User: The target is the Transposase IS200-like domain-containing protein: MARKHRNWIPGATYHITARGNRKDTLFYENKDYETYLELLTDIKEREQFHLHAYCLMPNHIHLLLEPIKTTPTKIIKFIHTNYAITFNRKYDLSGHVFQGRFHAKHVLDDEYFLKASQYIHLNPLEANIVKSPEAYKWSSYPAYLGQTQIPFLTVEKTLSYFKDQAELIKYTVEKQDPKKVLSKRGTVPTLTL

The starting minibinder is: DEDELSDEEIYELRREFVRKVLEKSGLFSEEELDEIMDSGEAFKSMQAFEQVFEDKVADDETLSSWRDAFWEAMQEMDNDDFFEAFGDD

Reply: Every structure and binding effect described here is computed rather than measured.

User: Binder Arg67 forms a salt bridge with target Asp42 and rests against Leu39, Phe78 and Asn82. Which way does R67Y move predicted binding?

Reply: Sharply downward. The mutant has no reliable modelled placement. Tyrosine probably fits poorly because it lacks both the charge to pair with target Asp42 and arginine's flexibility.

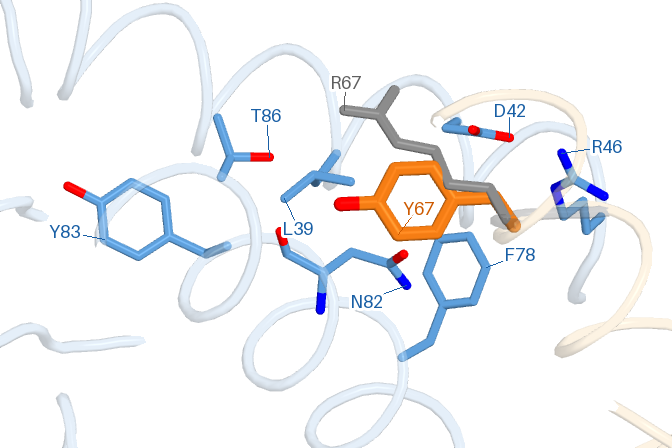
R67Y is overlaid on the parent pose near target Leu39, Asp42, Phe78 and Asn82, with the old side chain gray, the new one orange and target residues blue. These views use one predicted model apiece and draw its polar contacts as dashes; the discussion ignores those that don't recur across predictions.

User: Binder Asp68 makes a salt bridge with target Arg46. Is D68Y bad news for binding?

Reply: Yes, predicted binding weakens. The new contacts are uncertain, but a neutral ring cannot keep the charge pairing, which likely explains the loss.

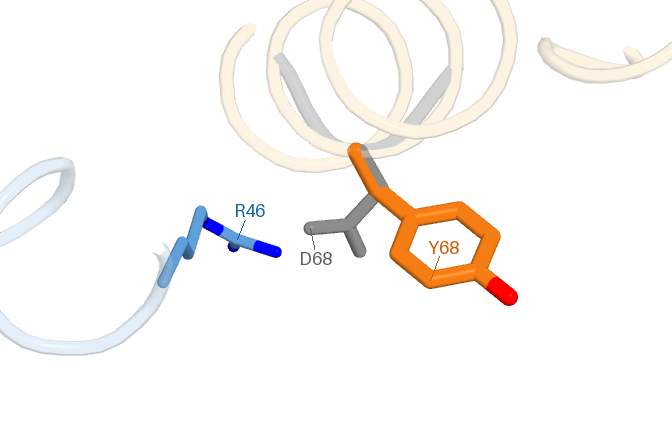
D68Y is shown beside target Arg46.

User: Binder Val57 touches target Ile85 and Arg89, while binder Phe82 lies against target Thr73, Lys74 and Lys77. Is V57W with F82D likely to be harmful?

Reply: Yes, it is predicted to be harmful, and no dependable pose emerges. Tryptophan may crowd its site, or aspartate may give up the ring's packing, but the two effects cannot be separated.

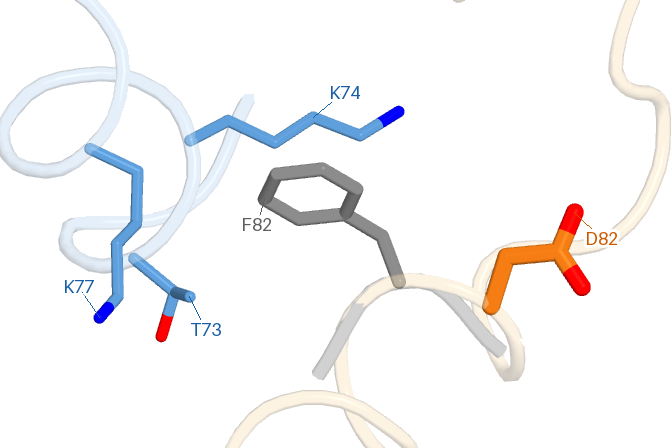
F82D is overlaid on the parent pose near target Thr73, Lys74 and Lys77.

User: Binder Met74 nestles against target Lys74 and Phe78, with a backbone hydrogen bond to that lysine. Binder Gly87 only grazes target Arg6, Thr73 and Arg101. Is M74W with G87D neutral?

Reply: No, it is predicted to be detrimental, with the pose unresolved. Tryptophan could be too bulky, or the binder's loop could need glycine's flexibility.

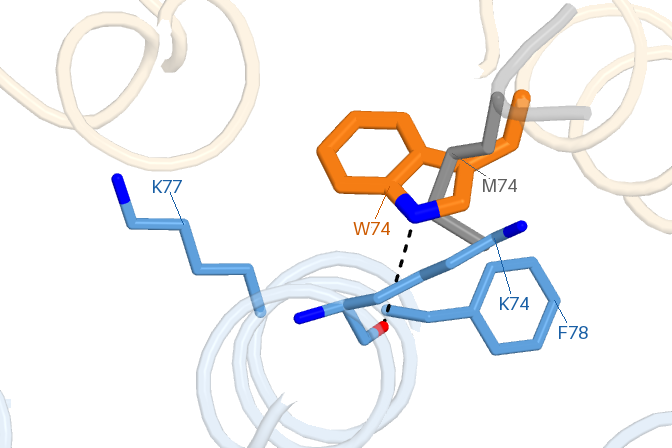
M74W is shown with target Lys74, Lys77 and Phe78.

User: How does M74D alone, replacing that same contact with target Lys74 and Phe78, stack up against the parent sequence?

Reply: Behind it in predicted binding, and without a trustworthy pose. Despite the nearby lysine, this site seems to favor methionine's nonpolar reach over a short acid.

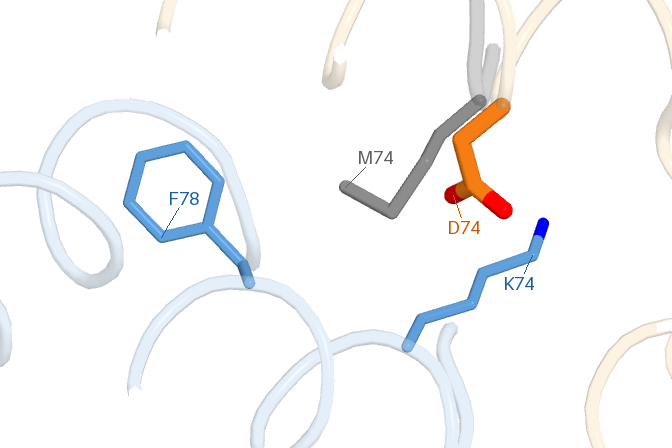
M74D is shown with target Lys74 and Phe78.

User: Binder Asn79 touches target Thr71 and hydrogen-bonds to Lys74, the lysine that binder Met74 also contacts. True or false: M74E with N79E changes binding very little.

Reply: False; predicted binding deteriorates greatly. The mutant cannot be placed with confidence. Lost packing and a disturbed hydrogen bond are both plausible, though neither mutation is isolated.

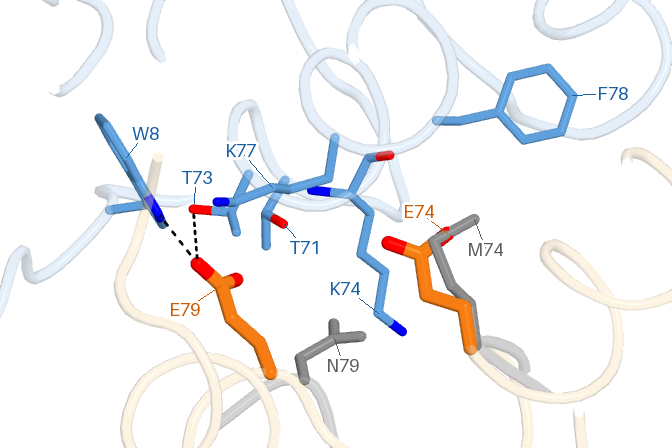
M74E and N79E are shown near target Thr71, Lys74 and Phe78.

User: Binder Phe82 lies along target Thr73, Lys74 and Lys77. In which direction does F82M move binding?

Reply: Neither way appreciably, in the prediction, so the parent sequence stays. Met82 holds no steady contact, and the pose shifts. Binder Met74 leaves target Phe78, and backbone hydrogen bonds to target Lys74 disappear. New packing may compensate: binder Met46 meets target Lys77 and Thr81, and binder Trp66 settles against target Asn82.

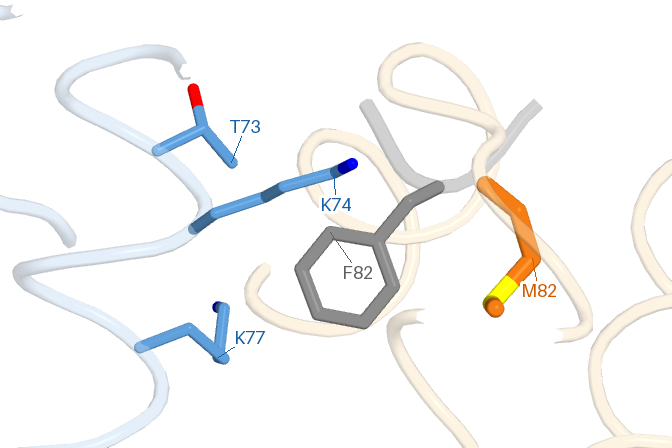
F82M is shown with target Thr73, Lys74 and Lys77.

User: Binder Phe83 sits against target His5, Arg6, Trp8 and Thr73. Is F83D bad news?

Reply: No, it is very good news for predicted binding, and F83D joins the parent sequence. Asp83 still touches target His5 and Thr73 and adds hydrogen bonds to Trp8 and Thr73. This patch apparently prefers an acceptor for its indole and hydroxyl donors, which phenylalanine's ring cannot satisfy well.

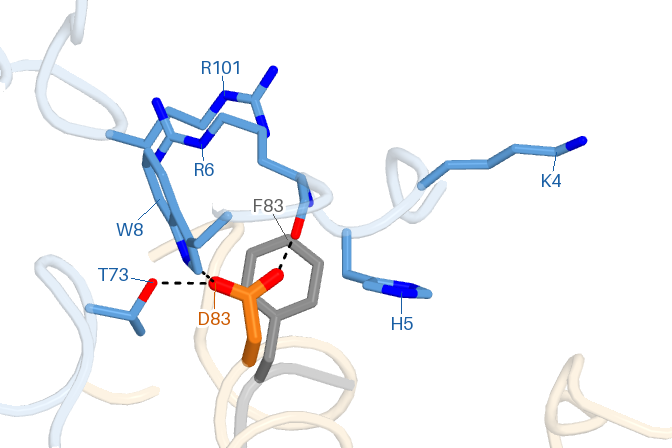
F83D is shown among target His5, Arg6, Trp8 and Thr73.

User: Binder Trp66 touches target Thr81 and Ile85 and hydrogen-bonds to Asn82. Binder Phe70 contacts target Lys77, Phe78 and Thr81. Is W66F with F70M likely to be harmful?

Reply: No, it is predicted to be beneficial, and both mutations are carried forward. Phe66 fits against target Thr81, Asn82 and Ile85, and Met70 against target Phe78 and Thr81. Binder Phe49 now reaches target Thr81, while binder Trp71 trades its hydrogen bond to target Glu47 for packing against Ile43 and Glu47. Smaller hydrophobic side chains may let the helices settle together, though neither mutation can be credited alone.

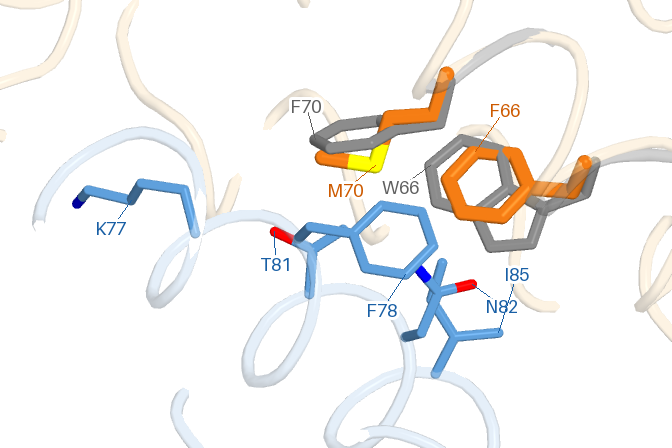
W66F and F70M are shown with target Phe78, Thr81, Asn82 and Ile85.

User: Binder Phe82 still contacts target Thr73, Lys74 and Lys77, and binder Phe86 has a backbone hydrogen bond to that last lysine. Is F82M with F86Y neutral?

Reply: No, it is predicted to be strongly detrimental. Tyr86 keeps the backbone bond, but Met82 touches only target Lys74. Binder Trp71 loses target Ile43, and binder Asn79 loses a hydrogen bond to the backbone of target Lys69. Reduced packing may contribute, but F82M alone is about neutral in the starting sequence, so F86Y or the changed background may matter.

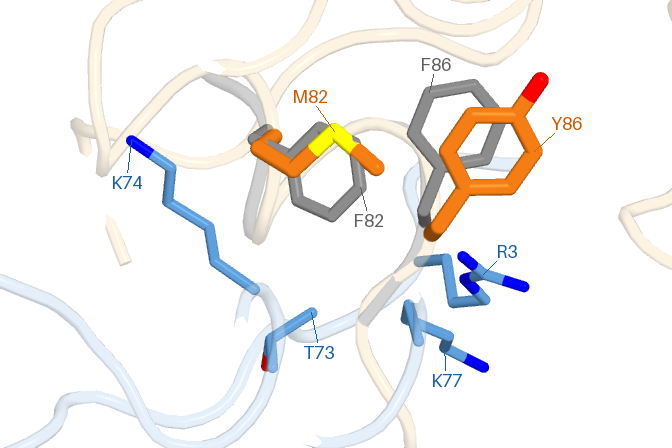
F82M and F86Y are shown with target Arg3, Thr73, Lys74 and Lys77.

User: Binder Arg67 pairs with target Asp42, and binder Asp83 now hydrogen-bonds to target Trp8, Thr71 and Thr73. How does R67K with D83N stack up against the parent sequence?

Reply: Far behind it in predicted binding, with no reliable pose. Both mutations look conservative, but lysine lacks arginine's broad hydrogen-bonding tip and asparagine lacks aspartate's charge. Either loss could be responsible.

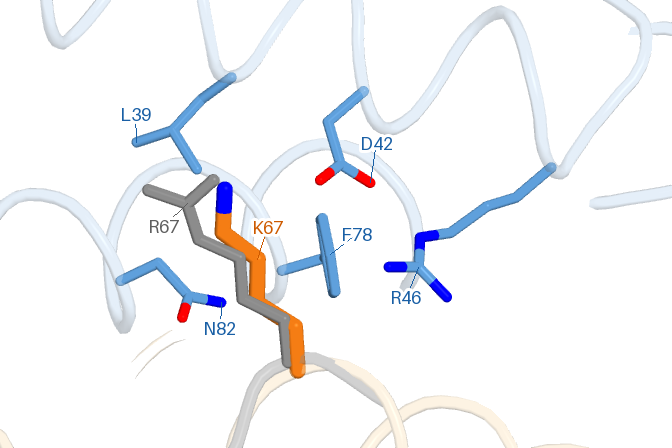
R67K is overlaid on the parent pose near target Leu39, Asp42, Phe78 and Asn82.

User: Besides its salt bridge, binder Arg67 contacts target Leu39, Phe78 and Asn82. True or false: R67H changes binding very little.

Reply: False; predicted binding deteriorates. His67 hydrogen-bonds to target Asp42 and Asn82 but loses the salt bridge and the Leu39 and Phe78 contacts. Binder Trp71 also slips off target Ile43 and Glu47. Arginine's length and charge both appear useful.

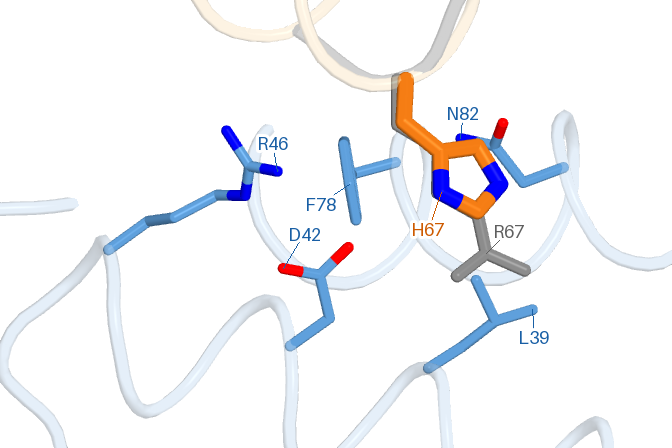
R67H is shown with target Leu39, Asp42, Phe78 and Asn82.

User: Binder Met74 still rests on target Lys74 and Phe78. Which way does M74D move binding in the current parent sequence?

Reply: Steeply downward, by prediction. Asp74 only brushes target Lys74, binder Trp71 loses target Phe78, and binder Asn79 loses its bond to target Lys69. Methionine probably supports neighboring contacts as well as its own.

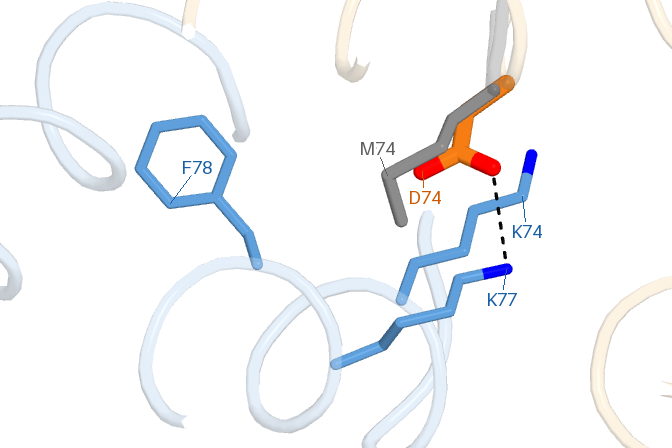
M74D is shown with target Lys74, Lys77 and Phe78.

User: Binder Glu2 has no lasting contact with the target. Is E2Y bad news?

Reply: No, it is neither good nor bad for predicted binding, and it is not kept. Tyr2 reaches target His5, but a contact from a presumably mobile chain end may add little.

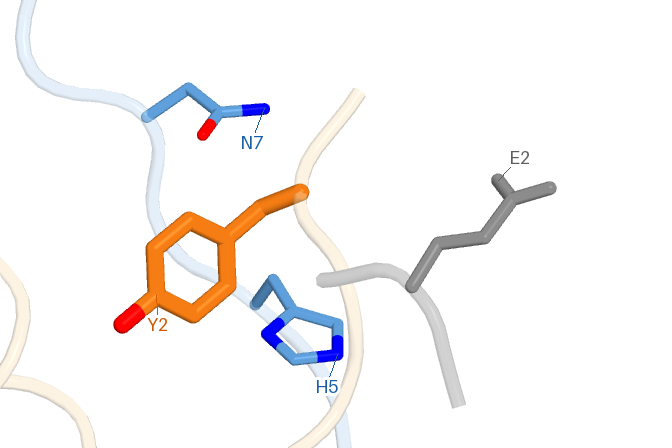
E2Y is shown near target His5 and Asn7, with the parent overlaid on the mutant's pose.

User: Binder Leu63 skims target Thr86, while binder Asp83 bonds to target Trp8, Thr71 and Thr73. Is L63E with D83Q likely to be harmful?

Reply: Yes, it is predicted to be very harmful, leaving the pose uncertain. The longer, neutral glutamine may disrupt aspartate's hydrogen bonds, or glutamate may unsettle the binder's own packing.

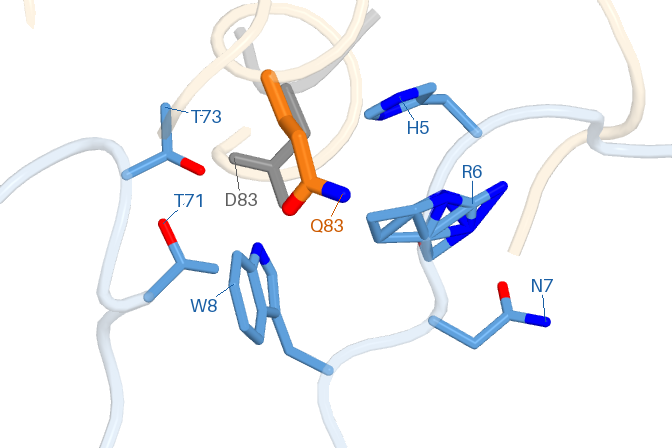
D83Q is overlaid on the parent pose near target Trp8, Thr71 and Thr73.

User: Binder Asp78, in a loop, hardly contacts target Lys74. Is D78P neutral?

Reply: Yes, it is predicted to be about neutral, and the parent sequence stays. Pro78 is just as peripheral, although binder Gly87 gains a backbone hydrogen bond to target Arg6. The loop seems to tolerate proline's rigidity.

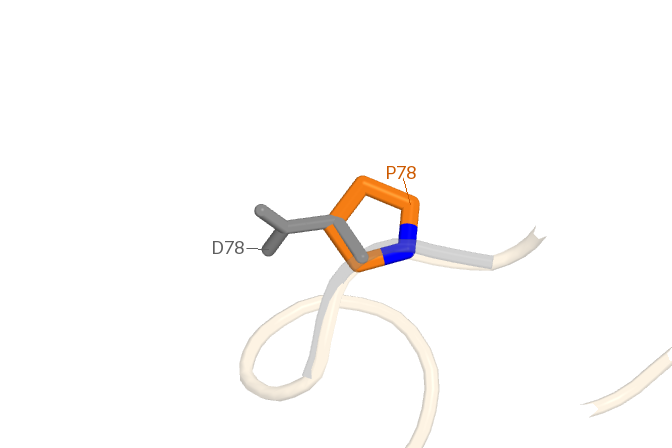
D78P is shown with no target residue close enough to draw.

User: Which design ranks best overall?

Reply: The one carrying W66F, F70M and F83D. It has a confidently modelled interface and is predicted to bind far better than the start: DEDELSDEEIYELRREFVRKVLEKSGLFSEEELDEIMDSGEAFKSMQAFEQVFEDKVADDETLSSFRDAMWEAMQEMDNDDFDEAFGDD

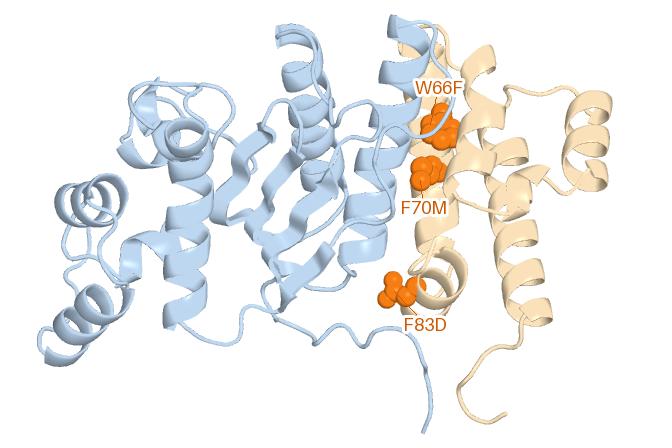
The whole complex shows the target in pale blue and the binder in pale orange, with the W66F, F70M and F83D side chains as orange spheres.

User: What does this target want from a binder?

Reply: The predictions favor hydrophobic packing along the target helix bearing Lys74, Phe78, Thr81 and Ile85. Binder Phe66 and Met70, favored as a pair, supply it together with Trp71, Met74 and Phe82.

Around that core, they favor specific polar partners: binder Arg67 for target Asp42, binder Asp68 for target Arg46, and especially a short acceptor, binder Asp83, for target Trp8, Thr71 and Thr73. Binder Asn79 adds hydrogen bonds to target Lys69 and Lys74.

They argue against giving up either of those salt bridges, returning to phenylalanine at binder position 83, or swapping binder Met74 for an acid merely because a target lysine is nearby.